# A nanobody against the helix and strand surface of HypA

The binder covers a surface of the bacterial hydrogenase maturation factor HypA where a helix lies beside strands, presenting hydrophobic side chains, charged groups and exposed backbone.

Target sequence: MHELQVTKRILDIALKHAQASRVNKVLAIQLRIGAMSDLEDQWIQKYFDHLSKNTLAENARLKIERAPAVMKCNDCGHSFEVSIKEIDKIQCPECAHASSLTFISGREYYIKNLEAI

Starting nanobody (VHH) sequence: QVQLVESGGGLVQPGGSLRLSCAASGFTFSDYTMNWVRQPPGKGLEWVSGISADGSFPTYADSVEGRFTIIRDNDKKMVYLQMTSLKTEDTAVYYCAKDRYGDGLFVGGGPPFDSEGQGTQVTVSS

Predicted complex (target, then binder):
Amino acid sequence: MHELQVTKRILDIALKHAQASRVNKVLAIQLRIGAMSDLEDQWIQKYFDHLSKNTLAENARLKIERAPAVMKCNDCGHSFEVSIKEIDKIQCPECAHASSLTFISGREYYIKNLEAI
Amino acid sequence: QVQLVESGGGLVQPGGSLRLSCAASGFTFSDYTMNWVRQPPGKGLEWVSGISADGSFPTYADSVEGRFTIIRDNDKKMVYLQMTSLKTEDTAVYYCAKDRYGDGLFVGGGPPFDSEGQGTQVTVSS
Repeated sequence: MHELQVTKRILDIALKHAQASRVNKVLAIQLRIGAMSDLEDQWIQKYFDHLSKNTLAENARLKIERAPAVMKCNDCGHSFEVSIKEIDKIQCPECAHASSLTFISGREYYIKNLEAI
Repeated sequence: QVQLVESGGGLVQPGGSLRLSCAASGFTFSDYTMNWVRQPPGKGLEWVSGISADGSFPTYADSVEGRFTIIRDNDKKMVYLQMTSLKTEDTAVYYCAKDRYGDGLFVGGGPPFDSEGQGTQVTVSS
């Protein structure tokens, strides 16, 4: 299940980082998640709460920032942000072509920061 | 303009070792997480390893953990990948990649990595 695997990896990386930094408790985890990700915030937090029991990150709040999807026009090379709601209307803002656009970001998962004591 | 130049690849037997180097220019190197990615023959890009901006926190894909070591030198603007116990499945073109967003740690999903260098070929064959 996508949500469980991604959430487990978030927890594992956060715990490794927290242990290396010798913190006593992780209070929050700042995440950046691409706008094209199929993960919903409520499911990520729910799975995290379950997986994090009895760890340094138990009950840590996930603070999620959605990163915009970015496309590149293969005709002129211009990169631009896109809205998922307008994906069927998308054309290059420099040259107005719509036939050769490629996503270059919007599906990534990052840990930006840990808030800890 | 961001420039990343990979070197140090070669032909090596299984169980052998190589050290890859990446020279970086055109950006504030010490502000960015750096990564190694690889492209096996006929396959897409695969994340290998990453290292935090200050060099204090390395991360590795499960397939290479315990065998590869990532190191950076912010004074020289260099990233290294020390590879040991090489296997035939490590055969790939290896690329150094600047993190797109700065100092975050990549967890997974689609890579926000732009391949900017030519890469360096590693071939593990008996």

All complexes here are computer models, and the binding outcomes are predicted from them rather than measured. Numbering is sequential along each chain and follows no antibody scheme. Each round makes a replacement in the baseline, the best binder so far.

## The binding loops, CDR3 and CDR2

Problem: Binder Leu105, in CDR3, pairs its backbone with that of target Ile111. How does glycine in place of Leu105 affect complex formation?

Solution: Complex formation is predicted to be strongly disfavoured, and the baseline stays. No reliable pose emerges. Glycine can make the same hydrogen bond, so the likely costs are extra flexibility and lost hydrophobic bulk.

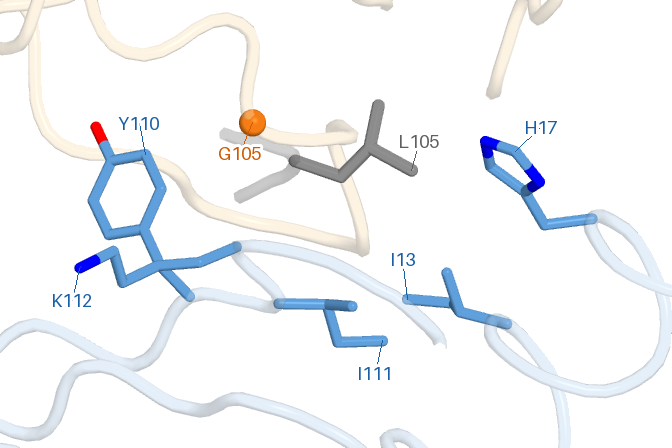
Glycine (orange) in place of Leu105 (gray), laid onto the baseline pose, with target Ile13, Tyr110 and Ile111 in blue. Throughout, dashed lines are the polar contacts of just the one model drawn; the text counts only contacts that most of the models share.

Problem: Binder Phe57, in CDR2, rests against His17 of the target helix. Is tyrosine in place of Phe57 likely to harm binding?

Solution: No, it is predicted to be neutral and is not kept. Tyrosine contacts target Ile13, Lys16 and His17 and hydrogen-bonds to the Ile13 backbone, but these extra contacts bring no evident benefit.

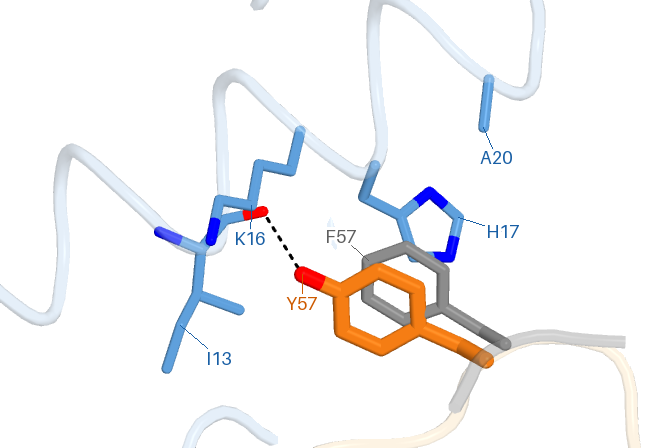
Tyrosine in place of Phe57, with target Ile13, Lys16 and His17.

## CDR3 along the target's strands

Problem: Binder Gly109 grazes target Arg107 and Tyr109. Could you say whether glutamate in place of Gly109 favours binding?

Solution: It is predicted to be unfavourable, so glycine stays. Glutamate lies against target Tyr109, while binder Val107 loses contact with target Ile13. This glycine-rich stretch may accommodate bulk or charge poorly.

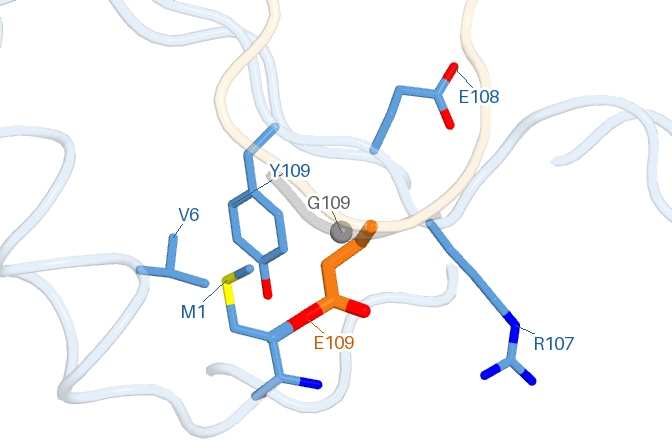
Glutamate in place of Gly109, with target Arg107, Glu108 and Tyr109.

Problem: Binder Arg100 leans on target Ser105. Is binding diminished with histidine in place of Arg100?

Solution: No, predicted binding is about the same, and the baseline stays. Histidine meets target Val70, and binder Tyr101 gains a hydrogen bond to the backbone of target Pro68. The new contacts may simply offset the old one.

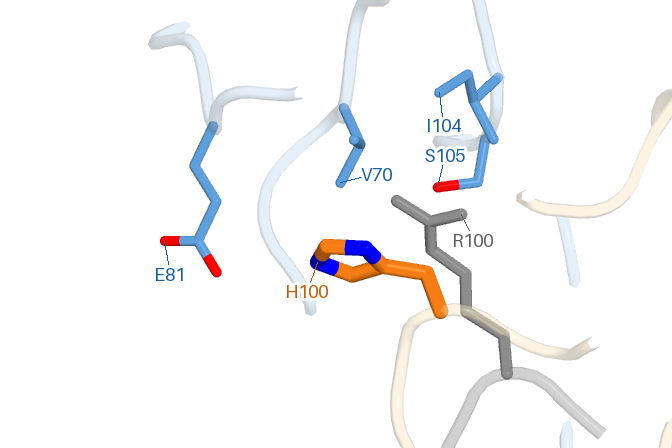
Histidine in place of Arg100, with target Val70, Ile104 and Ser105.

Problem: Binder Asp99 touches target Tyr110 and hydrogen-bonds to it. Does arginine in place of Asp99 strengthen or weaken binding?

Solution: It is predicted to weaken binding greatly and is dropped. The model cannot place this variant reliably. Long, positive arginine probably cannot stand in for a short hydrogen-bond acceptor.

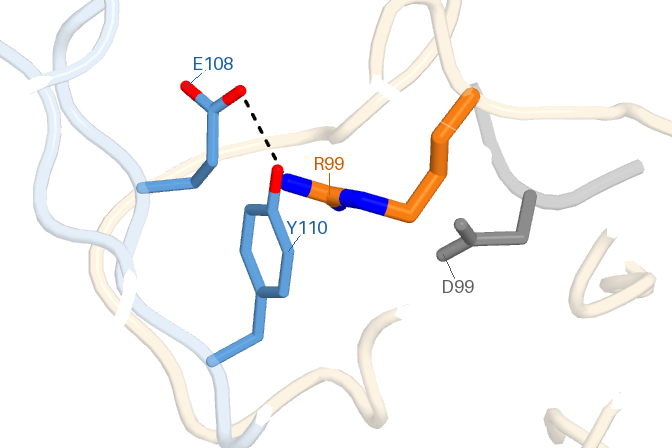
Arginine in place of Asp99, with target Glu108 and Tyr110.

Problem: Binder Val107 nestles among target Ile13, Tyr109 and Ile111, while its backbone hydrogen-bonds to target Arg9 and the Tyr109 backbone. Does histidine in place of Val107 give a tighter hold?

Solution: Seemingly not; the predicted grip loosens sharply, and valine stays. The pose becomes uncertain. Histidine is probably too large and polar for this hydrophobic pocket between helix and strand.

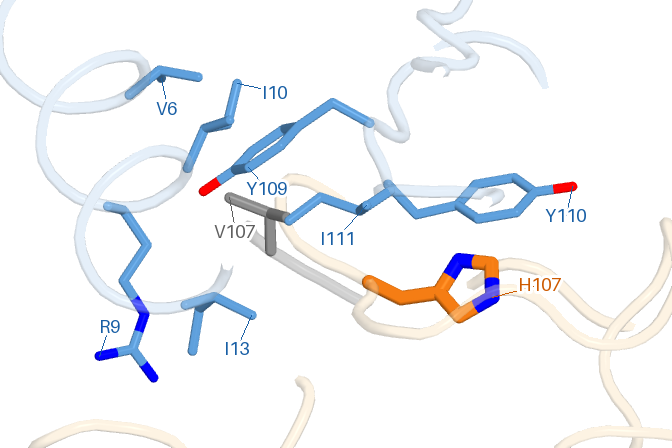
Histidine in place of Val107, with target Arg9, Ile13, Tyr109 and Ile111.

Problem: Binder Gly104 only brushes target Tyr110, Ile111 and Lys112. What does leucine in place of Gly104 do to complex formation?

Solution: It is predicted to leave complex formation largely unaffected and is not kept. Leucine settles against target Tyr110 and Lys112, but binder Val107 loses touch with target Ile13, so gain and loss may cancel.

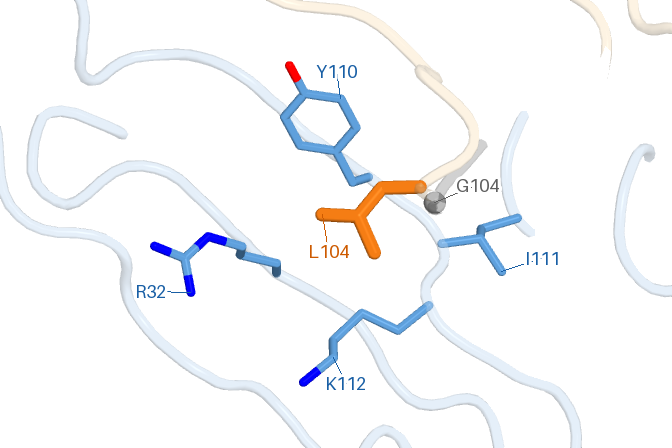
Leucine in place of Gly104, with target Tyr110, Ile111 and Lys112.

Problem: Binder Pro111 makes only glancing contact with target Ile104. Is alanine in place of Pro111 likely to be harmful?

Solution: No, the prediction is neutral, and the baseline stays. Alanine is similarly peripheral, while binder Pro112 gains contact with target Ser105. The proline ring at binder position 111 seems dispensable.

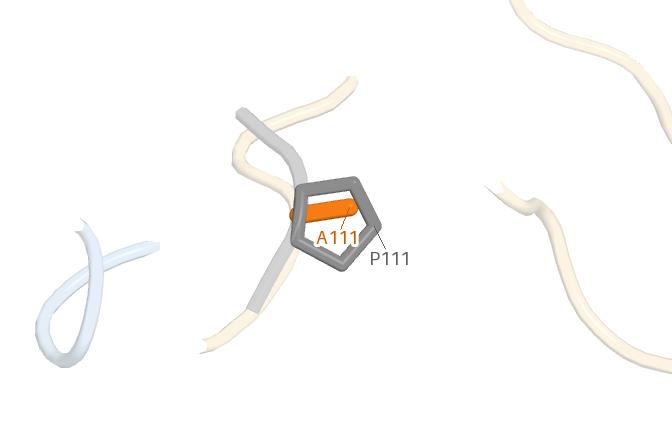
Alanine in place of Pro111, with no target residue close enough to draw.

Problem: Binder Gly108 shares a backbone-to-backbone hydrogen bond with target Tyr109. Would you call arginine in place of Gly108 a favourable change?

Solution: No, it is predicted to be highly unfavourable and is discarded. No convincing bound arrangement appears. The close backbone pairing may need glycine's small size or conformational freedom.

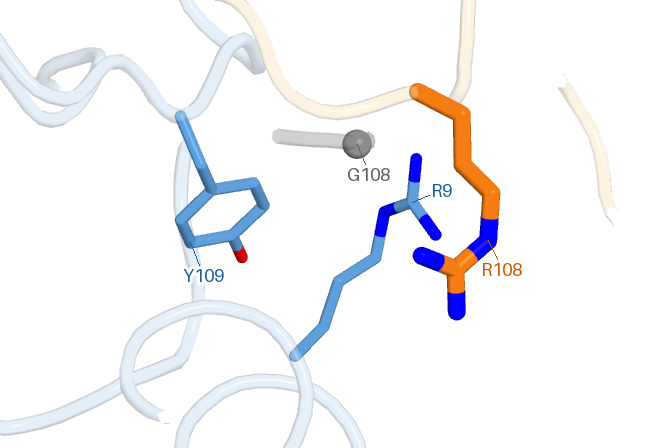
Arginine in place of Gly108, laid onto the baseline pose, with target Arg9 and Tyr109.

Problem: Binder Val107 occupies the pocket lined by target Ile13, Tyr109 and Ile111. Is binding diminished with serine in place of Val107?

Solution: Yes, predicted binding is diminished, and valine remains. There is no dependable pose to inspect. Since small serine and larger histidine both lose ground, the pocket probably needs nonpolar character as well as a suitable size.

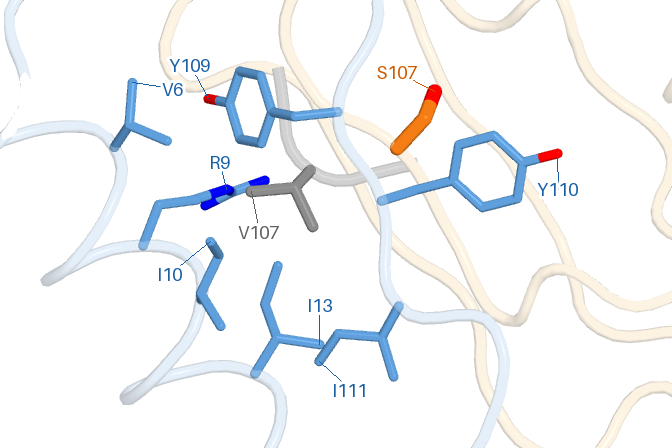
Serine in place of Val107, with target Ile10, Ile13, Tyr109 and Ile111.

## CDR2 beside the target's helix

Problem: The ring of binder Phe57 lies against target His17. Does valine in place of Phe57 strengthen or weaken binding?

Solution: It is predicted to strengthen binding greatly, and this variant becomes the baseline. Valine contacts target Lys16 and His17. The backbone of binder Pro58 gains a hydrogen bond to target Lys16, and binder Leu105 now meets target Ile13. A compact, branched side chain may let the binder sit better on the helix than either aromatic ring does.

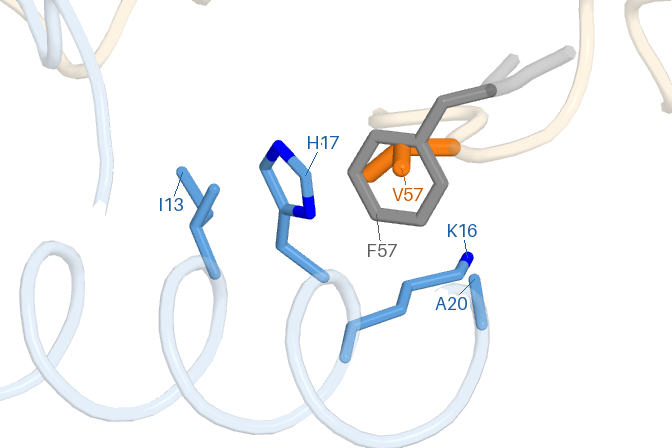
Valine in place of Phe57, with target Ile13, Lys16 and His17.

Problem: Binder Ser52 has no lasting contact with the target. Does the variant with asparagine in place of Ser52 hold on more tightly?

Solution: Seemingly yes; predicted binding improves, and asparagine joins Val57 in the baseline. It just reaches target His17. Its longer polar side chain may help, though so faint a contact does not fully explain the gain.

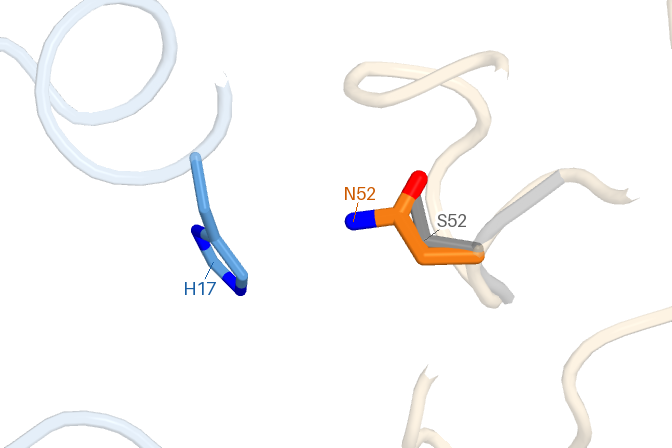
Asparagine in place of Ser52, with target His17.

## CDR3 around target Tyr110 and Arg107

Problem: Binder Asp99 still touches and hydrogen-bonds to target Tyr110. How does proline in place of Asp99 affect complex formation?

Solution: Complex formation is predicted to be strongly disfavoured, so aspartate stays. Proline scarcely reaches target Tyr110. Binder Phe106 gains contact with that tyrosine, but hydrogen bonds from binder Tyr101 to target Glu108 and from binder Gly104 to target Tyr110 disappear. Together with the arginine result, this suggests that aspartate helps organise the loop.

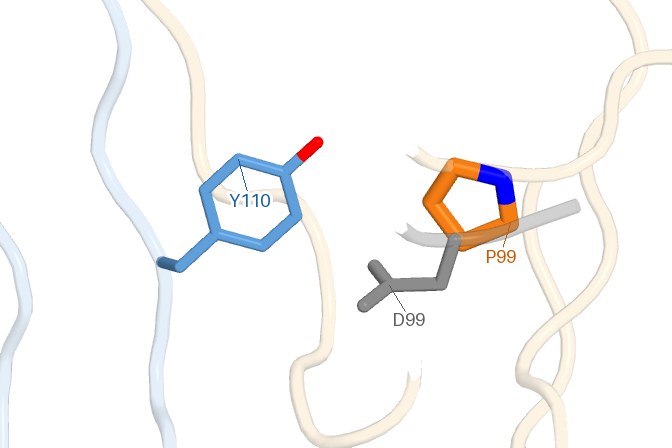
Proline in place of Asp99, with target Tyr110.

Problem: Binder Gly102 lightly brushes target Tyr110. Is tyrosine in place of Gly102 likely to harm binding?

Solution: Yes, it is predicted to be very harmful and is dropped. Contact with target Tyr110 remains marginal, which does not explain the loss. The loop may need glycine here to turn.

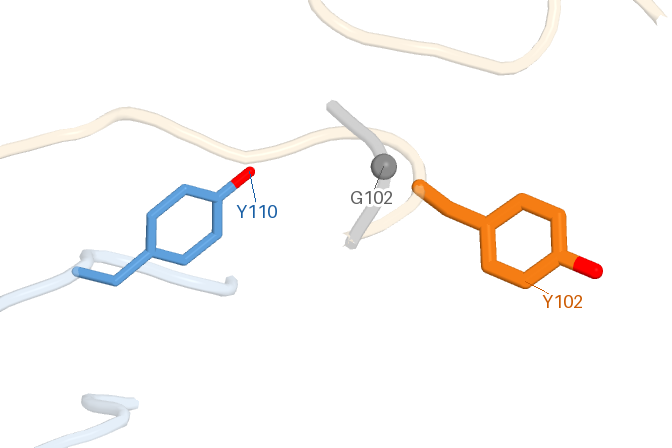
Tyrosine in place of Gly102, with target Tyr110.

Problem: Binder Gly110 pairs its backbone with that of Arg107, in a target loop. Could you say whether serine in place of Gly110 is favourable?

Solution: It is predicted to be unfavourable, and the baseline stays. Serine keeps the hydrogen bond and adds packing against target Arg107, so the cost may lie in backbone strain.

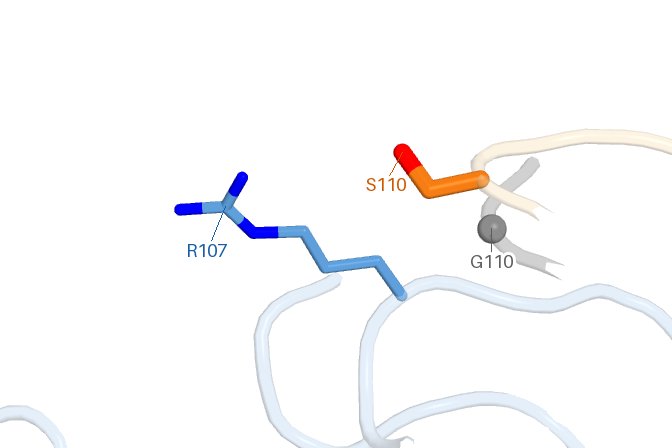
Serine in place of Gly110, with target Arg107.

Problem: Binder Asp103 only skims target Tyr110. Is binding diminished with tryptophan in place of Asp103?

Solution: Yes, predicted binding is greatly diminished, and aspartate remains. Tryptophan reaches target His17, Lys112 and Asn113. However, binder Arg100 loses its hold on target Ile104, and binder Gly104 loses its hydrogen bond to target Tyr110. Accommodating the large ring probably pulls the loop out of position.

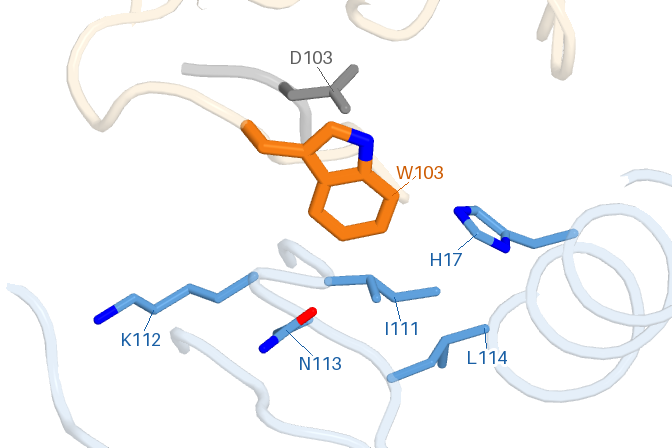
Tryptophan in place of Asp103, with target His17, Lys112 and Asn113.

Problem: In this baseline, binder Arg100 rests on target Ile104 and hydrogen-bonds to its backbone. Does phenylalanine in place of Arg100 strengthen or weaken binding?

Solution: It is predicted to weaken binding greatly and is not kept. Phenylalanine finds no consistent contact with the target. Histidine is tolerated in the earlier baseline, so hydrogen-bonding ability may matter here, although the two backgrounds differ.

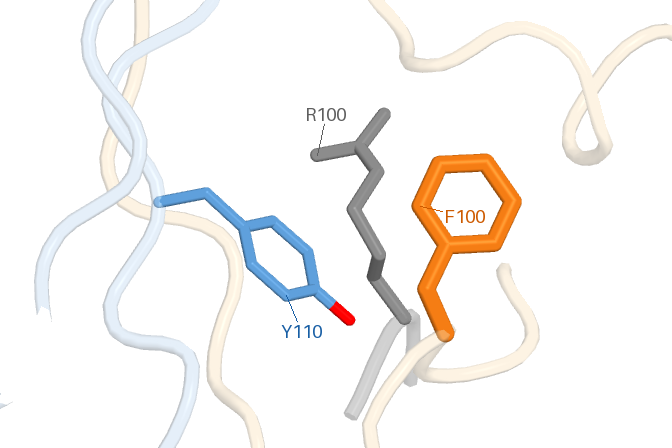
Phenylalanine in place of Arg100, with the old binder laid onto the new pose beside target Tyr110.

## What HypA wants from a binder

The best design overall carries valine in place of Phe57 and asparagine in place of Ser52. It is predicted to bind far better than the start, and its interface is modelled with confidence.

Final sequence: QVQLVESGGGLVQPGGSLRLSCAASGFTFSDYTMNWVRQPPGKGLEWVSGINADGSVPTYADSVEGRFTIIRDNDKKMVYLQMTSLKTEDTAVYYCAKDRYGDGLFVGGGPPFDSEGQGTQVTVSS

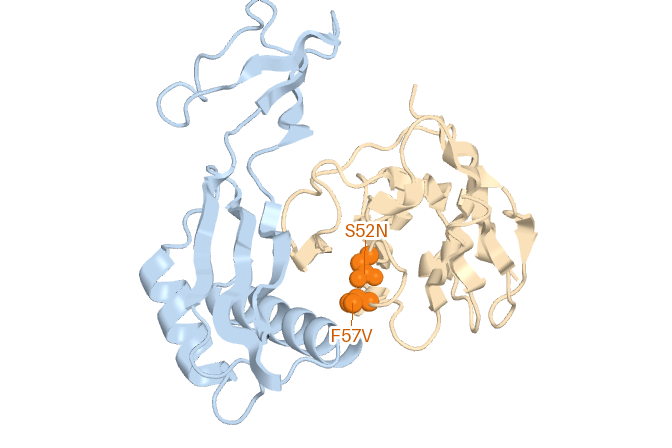
The final complex, with the target pale blue, the binder pale orange, and the side chains of binder Asn52 and Val57 as orange spheres.

The predictions favour a CDR3 that pairs backbone to backbone with the target: binder Leu105 with target Ile111, binder Val107 and Gly108 with target Tyr109, and binder Gly110 with target Arg107. Hydrophobic side chains at binder positions 105 and 107 appear to anchor this pairing against the helix.

Nearby, they favour a polar network in which binder Asp99 meets target Tyr110 and binder Arg100 reaches the backbone of target Ile104. Binder Tyr101, which no round replaces, adds hydrogen bonds to target Arg32 and Glu108. Beside target Lys16 and His17, they prefer compact valine to an aromatic ring at binder position 57, and asparagine to serine at 52.

The predictions argue against adding side chains at binder glycines 102, 108, 109 and 110, polar residues at 107, glycine at 105, a bulky ring at 103, phenylalanine at 100, and giving up Asp99. Extra contacts alone are a poor guide, and preserving the loop's shape seems to matter more.